The surface this binder covers is a largely helical face of tRNA 2-thiouridine synthesizing protein E (annotated also as the gamma subunit of dissimilatory sulfite reductase) from an Alphaproteobacteria bacterium. Hydrophobic side chains lie there among acidic and polar ones. The binder is a 114-residue nanobody, numbered sequentially and not by an antibody scheme. Every structure and binding effect here comes from computation, with nothing measured.

The target: MTFVLDGKTFETNEEGYLTDPSDWSIKIAEFMAYEDNCCLTENHWVVIHLIRDYYREHQVAQGIRLLVNQIGKNLGKDKANSRYLYRLFPEGPAKQACKYAGLPKPTGCI

The starting nanobody: DVQLQESGGGLVQAGGSLRLSCAASGSISSFSLIGWWRQAPGKEREFVARIMSDGNIRLADSVKGRFTISIDSAENTLALQMNRLKPEDTAVYYCFAIRSGAYWGQGTQVTVSS

Structure prediction before any mutation:
């Protein structure tokens, strides 16, 4: 599938995930989130950048368990839970965060 | 590992100005995100301002028009210029950065007296 942003065409799979992570930009993240009725706040951007950096180093798109662990390590125990993440990403924290971060769909279906 | 050190906090009267600085280990241009958060007594830490690696800047609505965030590449520092300060701006201000993890400075106290 494809979409157009600022006169450029970008390719996604059937679920809306970028096929090439190097295509990602802040504008693409905002576009994808807007299409899902998700307004990216600064708390969202913290998560997006953490998982993009992790992917760059480890080549892993984080499922919910790994994401909870990373949030706890980096942002504190009070945010290391699925309630906080579902408040940010109501339709599935791991899959929404990876989608907006331009990463592959995470394993483990959330 | 990234180390962040804030400076420039203090006591100022309402309507006054302060300039905060954050010195970073390593090049500031390498961060995915760098910015400022603050925490008032009894409240959660809240966003103030940040710069992303592409130069995109955002400030919280409560500080727009009063605060300016910038990077000094020559000094490798992040700055927050705070003008027309209000008692509600009283908080500990933390430098925050993301590069393969989240890093916080130790914080600098800003107190705005009425």
């Amino acid at each position: 599938m494809t979409f157009v942003l600022d006169g450029k065409t970008f390719e996604t799979n059937e679920e809306g995930y970028l096929t090439d992570p190097s295509d990602w930009s802040i504008k693409i993240a905002e576009f994808m989130a807007y299409e899902d009725n998700c307004c990216l706040t600064e708390n969202h951007w913290v998560v997006i950048h953490l998982i993009r950096d992790y992917y760059r180093e480890h080549q892993v798109a984080q499922g919910i368990r790994l994401l909870v662990n990373q949030i706890g390590k980096n942002l504190g125990k009070d945010k290391a839970n699925s309630r906080y993440l579902y408040r940010l990403f109501p339709e599935g924290p791991a899959k929404q965060a990876c989608k907006y971060a331009g990463l592959p769909k995470p394993t483990g279906c959330i | 590992d990234v180390q962040l050190q804030e400076s420039g906090g203090g006591l100022v009267q309402a309507g006054g100005s302060l300039r905060l600085s954050c010195a970073a280990s390593g090049s500031i241009s390498s961060f995915s995100l760098i910015g400022w958060w603050r925490q008032a007594p009894g409240k959660e830490r809240e966003f103030v301002a940040r710069i992303m690696s592409d130069g995109n800047i955002r400030l919280a609505d409560s500080v727009k028009g009063r605060f300016t965030i910038s990077i000094d590449s020559a000094e490798n520092t992040l700055a927050l210029q705070m003008n027309r300060l209000k008692p509600e701006d009283t908080a500990v201000y933390y430098c925050f950065a993301i590069r393969s993890g989240a890093y916080w400075g130790q914080g600098t106290q800003v107190t705005v007296s009425s």

Each candidate is made from, and compared with, the best design so far, which we call the working design.

We begin with the binder changes R50Q, I98F and S100G. R50 in CDR2 forms a salt bridge with target E42. In CDR3, I98 packs against target V46, H49 and L50, while S100 hydrogen-bonds to target E57 and, through the backbone, to D53. This candidate is a far poorer predicted binder. It yields no reliable pose, and the three changes cannot be judged separately.

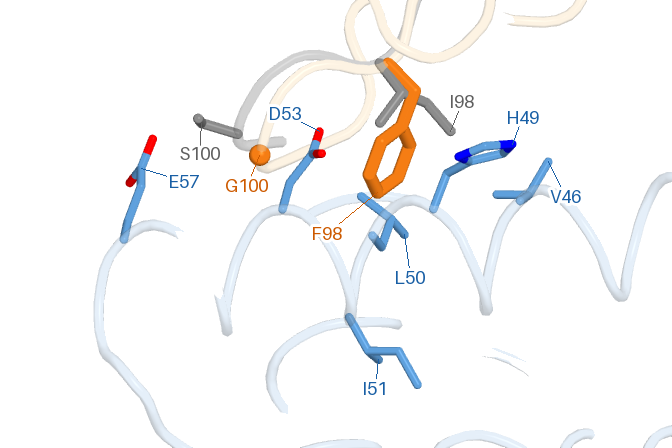
I98F and S100G laid onto the earlier pose near target V46, H49, L50, D53 and E57, with old side chains gray, new ones orange and target residues blue. Dashes in these pictures mark polar contacts in a single prediction; a bond that most other predictions lack is treated as absent in the text.

The next candidate makes only I98Y, at the residue lying against target V46, H49 and L50. By the score it is far inferior. The complex cannot be placed with confidence, probably because a large, rigid ring does not fit the space isoleucine fills.

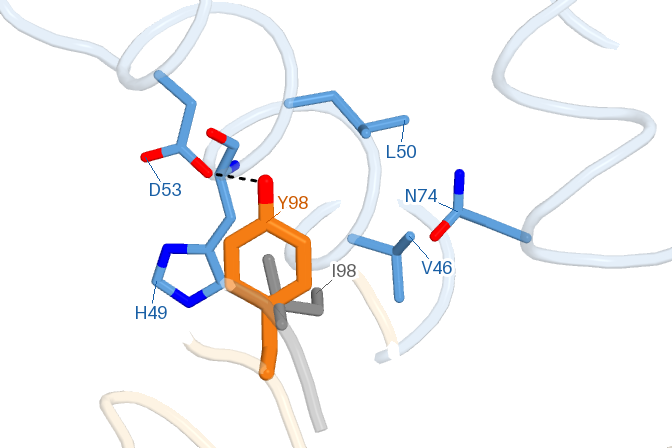
I98Y beside target V46, H49, L50, D53 and N74.

I98V and S100G trim both that isoleucine and the serine bonded to target D53 and E57. Predicted binding is about the same, so the working design stays. V98 keeps H49 and L50 but loses V46, and G100 keeps only the backbone bond to D53. The V46 contact and the E57 bond both seem dispensable for these positions.

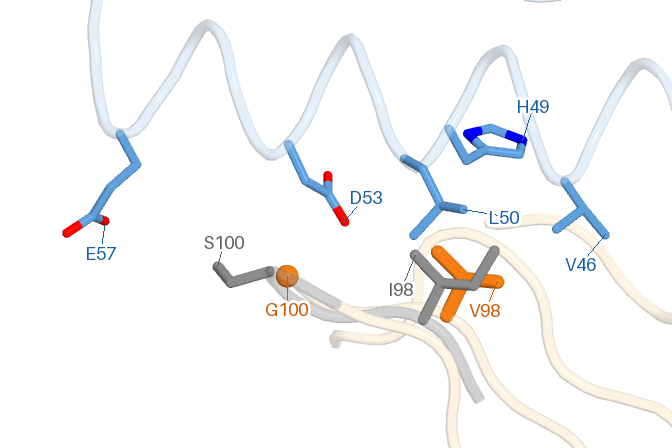
I98V and S100G with target V46, H49, L50, D53 and E57.

I98N puts a polar side chain of similar size against target V46, H49 and L50. The result is a much poorer predicted binder, with no dependable pose. An amide likely gives up water here without finding hydrogen-bond partners among the hydrophobic side chains.

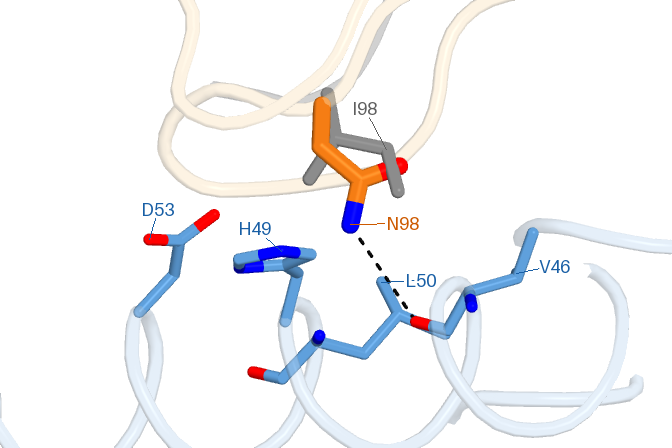
I98N near target V46, H49, L50 and D53.

S53G changes a CDR2 serine that has no steady contact with the target. This candidate is superior by the score and becomes the working design. Glycine makes no lasting contact either, so the contacts do not explain the gain. Its backbone freedom may help the loop settle.

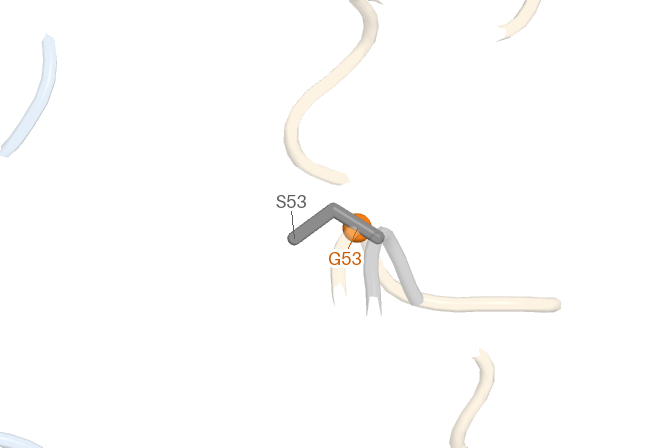
S53G, with no target residue close enough to draw.

Next come S32N, L33Y and S100A. In CDR1, S32 and L33 both rest on target H49, and S32 hydrogen-bonds to D53. S100 bonds to target D53 and E57. Together the changes make a poorer predicted binder. N32 keeps the D53 bond but leaves H49, and A100 loses E57. Y33 touches V46 and H49 and bonds to E42, which binder W37 now also meets. The added contacts bring no net benefit, perhaps because larger CDR1 residues disturb the fit around H49.

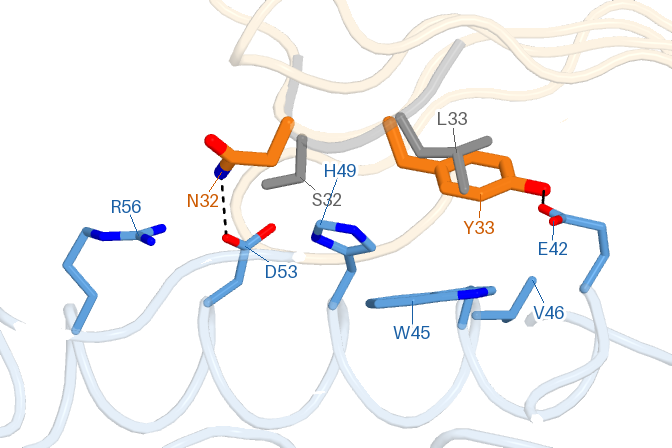
L33Y and S32N near target E42, W45, V46, H49 and D53.

R58H and I98Y replace a CDR2 arginine, now salt-bridged to target E30 and E42, and the isoleucine on V46, H49 and L50. The candidate is far inferior by the score and has no trustworthy pose. I98Y did this alone earlier, so we learn little about R58.

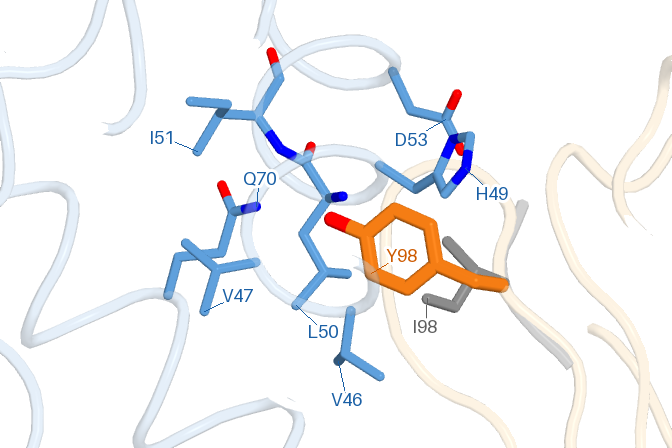
I98Y laid onto the earlier pose, among target V46, H49, L50 and D53.

R50N and D54M are both in CDR2, where R50 makes its salt bridge with target E42 and D54 touches target I26. The pair gives a better predicted binder, and both changes enter the working design. N50 hydrogen-bonds to E42, framework W37 now packs against that glutamate, and M54 has no steady contact. The shorter residue at 50 may let E42 sit closer to the framework, though neither change is tested alone.

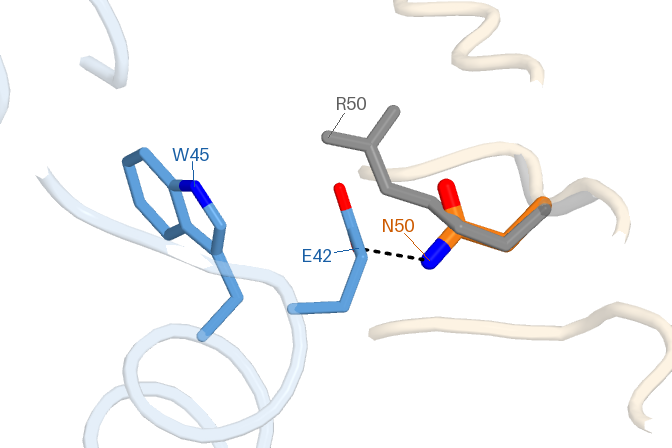
R50N with target E42 and W45.

I98V and S100Y shorten the side chain on target V46, H49 and L50 and enlarge the one bonded to D53 and E57. The score is essentially level, and neither change is kept. V98 holds H49 and L50. Y100 retains the backbone bond to D53 and lies against D53 and E57, so packing may compensate for the lost hydrogen bond. Position 100 appears to have room for a ring.

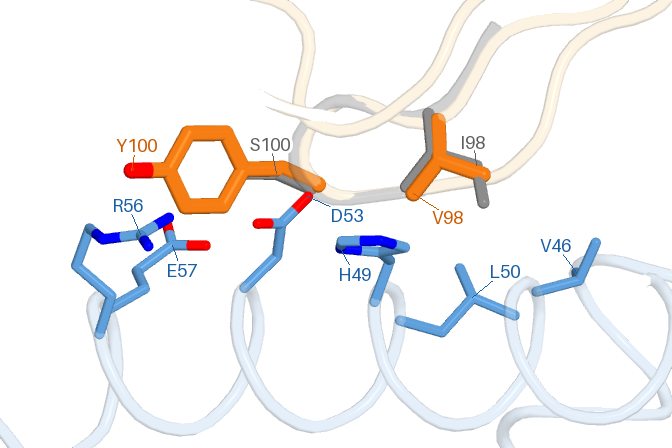
I98V and S100Y near target V46, H49, L50, D53 and E57.

I98L moves just one methyl branch in the side chain facing target V46, H49 and L50. It makes a far poorer predicted binder. Leucine still meets V46 and L50 but loses H49, the contact valine preserves. Hydrophobicity seems insufficient here: isoleucine and valine both branch at the beta carbon, and that shape probably suits the space beside H49.

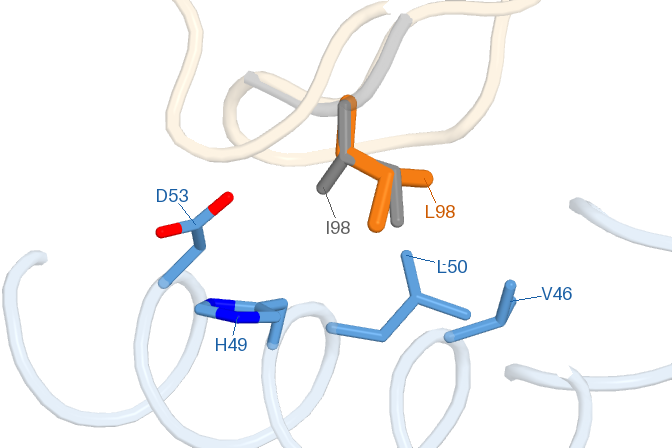
I98L against target V46, H49, L50 and D53.

Another candidate combines N50R, I98V and G101Q. N50 bonds to target E42, I98 sits on V46, H49 and L50, and G101 in CDR3 only grazes L50 and N74. By the score, this one is inferior. R50 restores the salt bridge, V98 drops V46, Q101 adds no real contact, and binder L33 reaches target W45. Valine has been tolerated before, so the returning arginine or the lost glycine is the likelier cause.

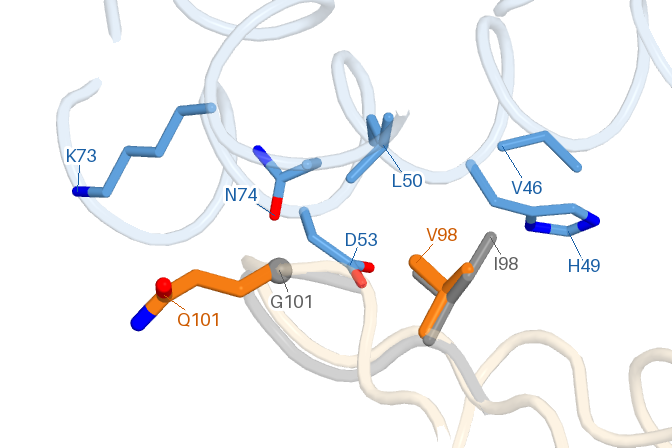
I98V and G101Q near target V46, H49, L50, K73 and N74.

Now I98V is tried alone, taking one carbon from the residue on target V46, H49 and L50. It is neither a better nor a poorer predicted binder to any clear degree, and isoleucine stays. Valine keeps H49 and L50, while binder L33 gains target W45. This supports the idea that reaching V46 from here is optional.

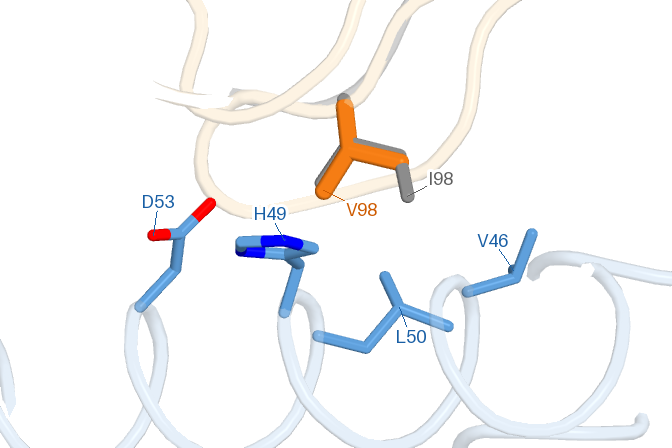
I98V with target V46, H49, L50 and D53.

M54D and R99H alter a CDR2 methionine with no steady contact and a CDR3 arginine that just brushes target D53. The score hardly moves, and the working design is unchanged. D54 regains target I26, and H99 remains at the edge of D53. Unless the two effects cancel, methionine contributes little, which would point to R50N as the useful half of the earlier pair.

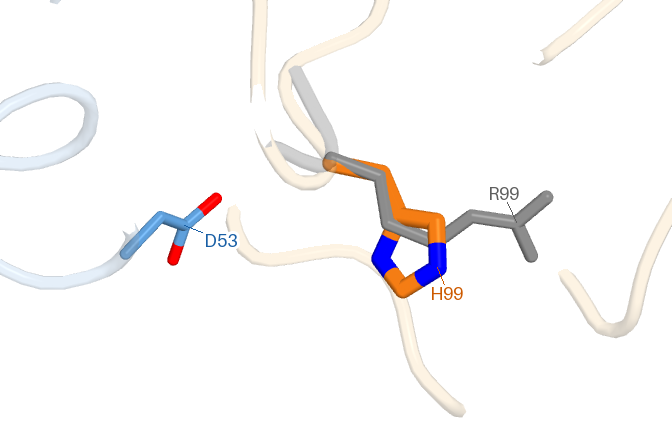
R99H beside target D53.

N56I and F96G change a CDR2 asparagine resting on target I26 and a CDR3 phenylalanine resting on V46. This is a much poorer predicted binder. I56 still meets I26, but G96 makes no steady contact, and binder W37 loses target E42. Removing the ring probably leaves a cavity and loosens nearby packing, although N56I may share the blame.

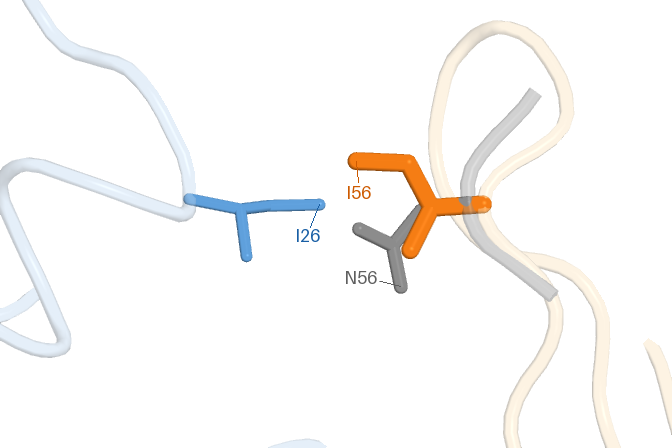
N56I beside target I26.

I98V, S100G and G101R rework CDR3, where I98 meets target V46, H49 and L50, S100 bonds to D53 and E57, and G101 lightly touches L50 and N74. The candidate comes out inferior by the score. The V46 and E57 contacts from this loop stretch go, binder L33 gains target W45, and R101 adds nothing firm. The first two changes were neutral in an earlier design, which casts suspicion on G101R. The loop may need glycine to turn.

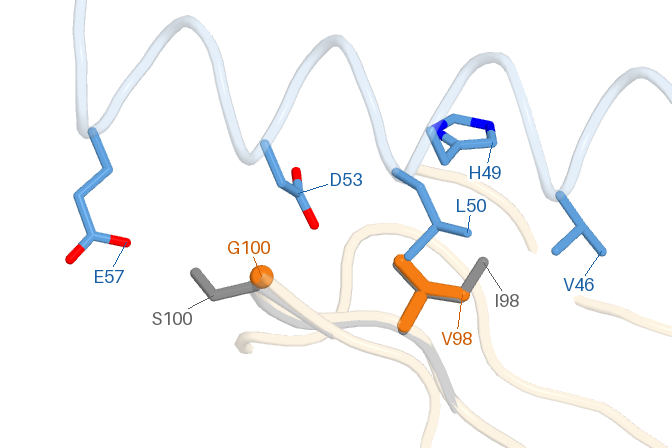
I98V and S100G near target V46, H49, L50, D53 and E57.

I98Y and A102K replace the isoleucine on target V46, H49 and L50 and a CDR3 alanine that packs against N74 and bonds to it through the backbone. They produce a far poorer predicted binder, without a credible pose. Tyrosine at 98 is probably enough to explain this, leaving the lysine's effect unknown.

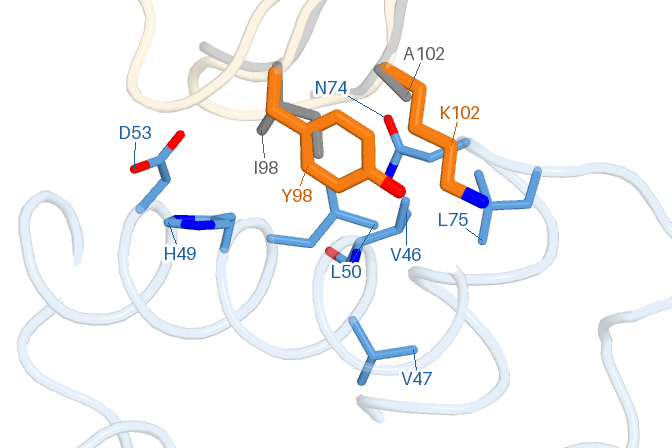
I98Y and A102K laid onto the earlier pose near target V46, H49, L50, N74 and L75.

I98V, R99H and S100Y change three neighbors: the isoleucine on target V46, H49 and L50, the arginine skimming D53, and the serine bonded to D53 and E57. The combination is superior by the score, and all three are kept. V98 holds H49 and L50, H99 scarcely meets D53, and Y100 packs on D53 and E57 with the backbone bond intact. I98V and S100Y were neutral without R99H, so histidine seems to tip the balance, yet it brought no gain alongside M54D. The contacts do not show why, and the benefit may depend on the combination.

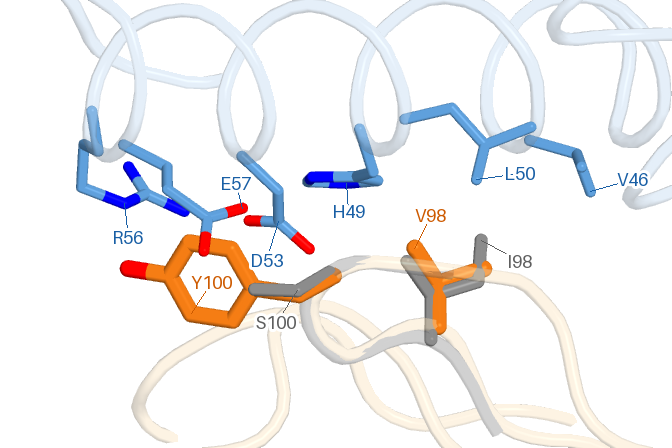
I98V and S100Y with target V46, H49, L50, D53, R56 and E57.

That candidate is the best overall. It carries R50N, S53G, D54M, I98V, R99H and S100Y, and is a far better predicted binder than the start, with a confidently modelled interface.

Its sequence: DVQLQESGGGLVQAGGSLRLSCAASGSISSFSLIGWWRQAPGKEREFVANIMGMGNIRLADSVKGRFTISIDSAENTLALQMNRLKPEDTAVYYCFAVHYGAYWGQGTQVTVSS

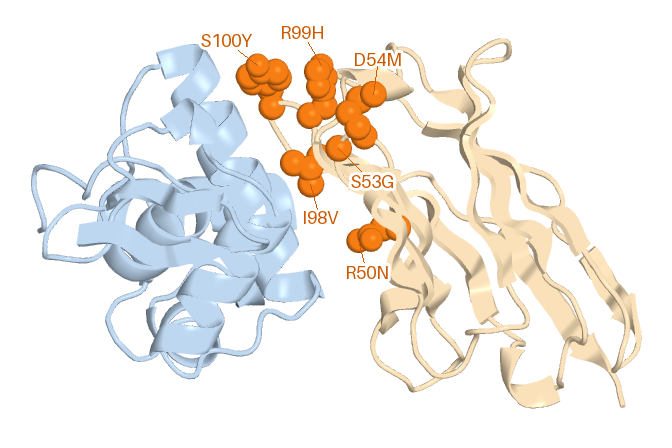
The whole final complex, with the target pale blue, the binder pale orange and side chains that differ from the start as orange spheres.

What the predictions favor is a close fit over target V46, H49 and L50. Binder position 98 needs a compact, beta-branched hydrophobic residue, either valine or isoleucine. Avoid leucine, asparagine and aromatic rings there. Keep F96 on target V46, S32 and L33 on H49, and M52 across I26, W45 and H49, though M52 was never varied.

Around that center, the favored design holds target E42 with a hydrogen bond from binder N50, a salt bridge from R58, and packing from W37 and F47. A second arginine at 50 appears unnecessary. Backbone bonds from binder positions 100 and 102 reach target D53 and N74. Position 100 accepts small or aromatic residues, and does best in the predictions as tyrosine beside H99 and V98. Glycine is favored at binder position 53 and probably at 101, where long side chains add no firm contact.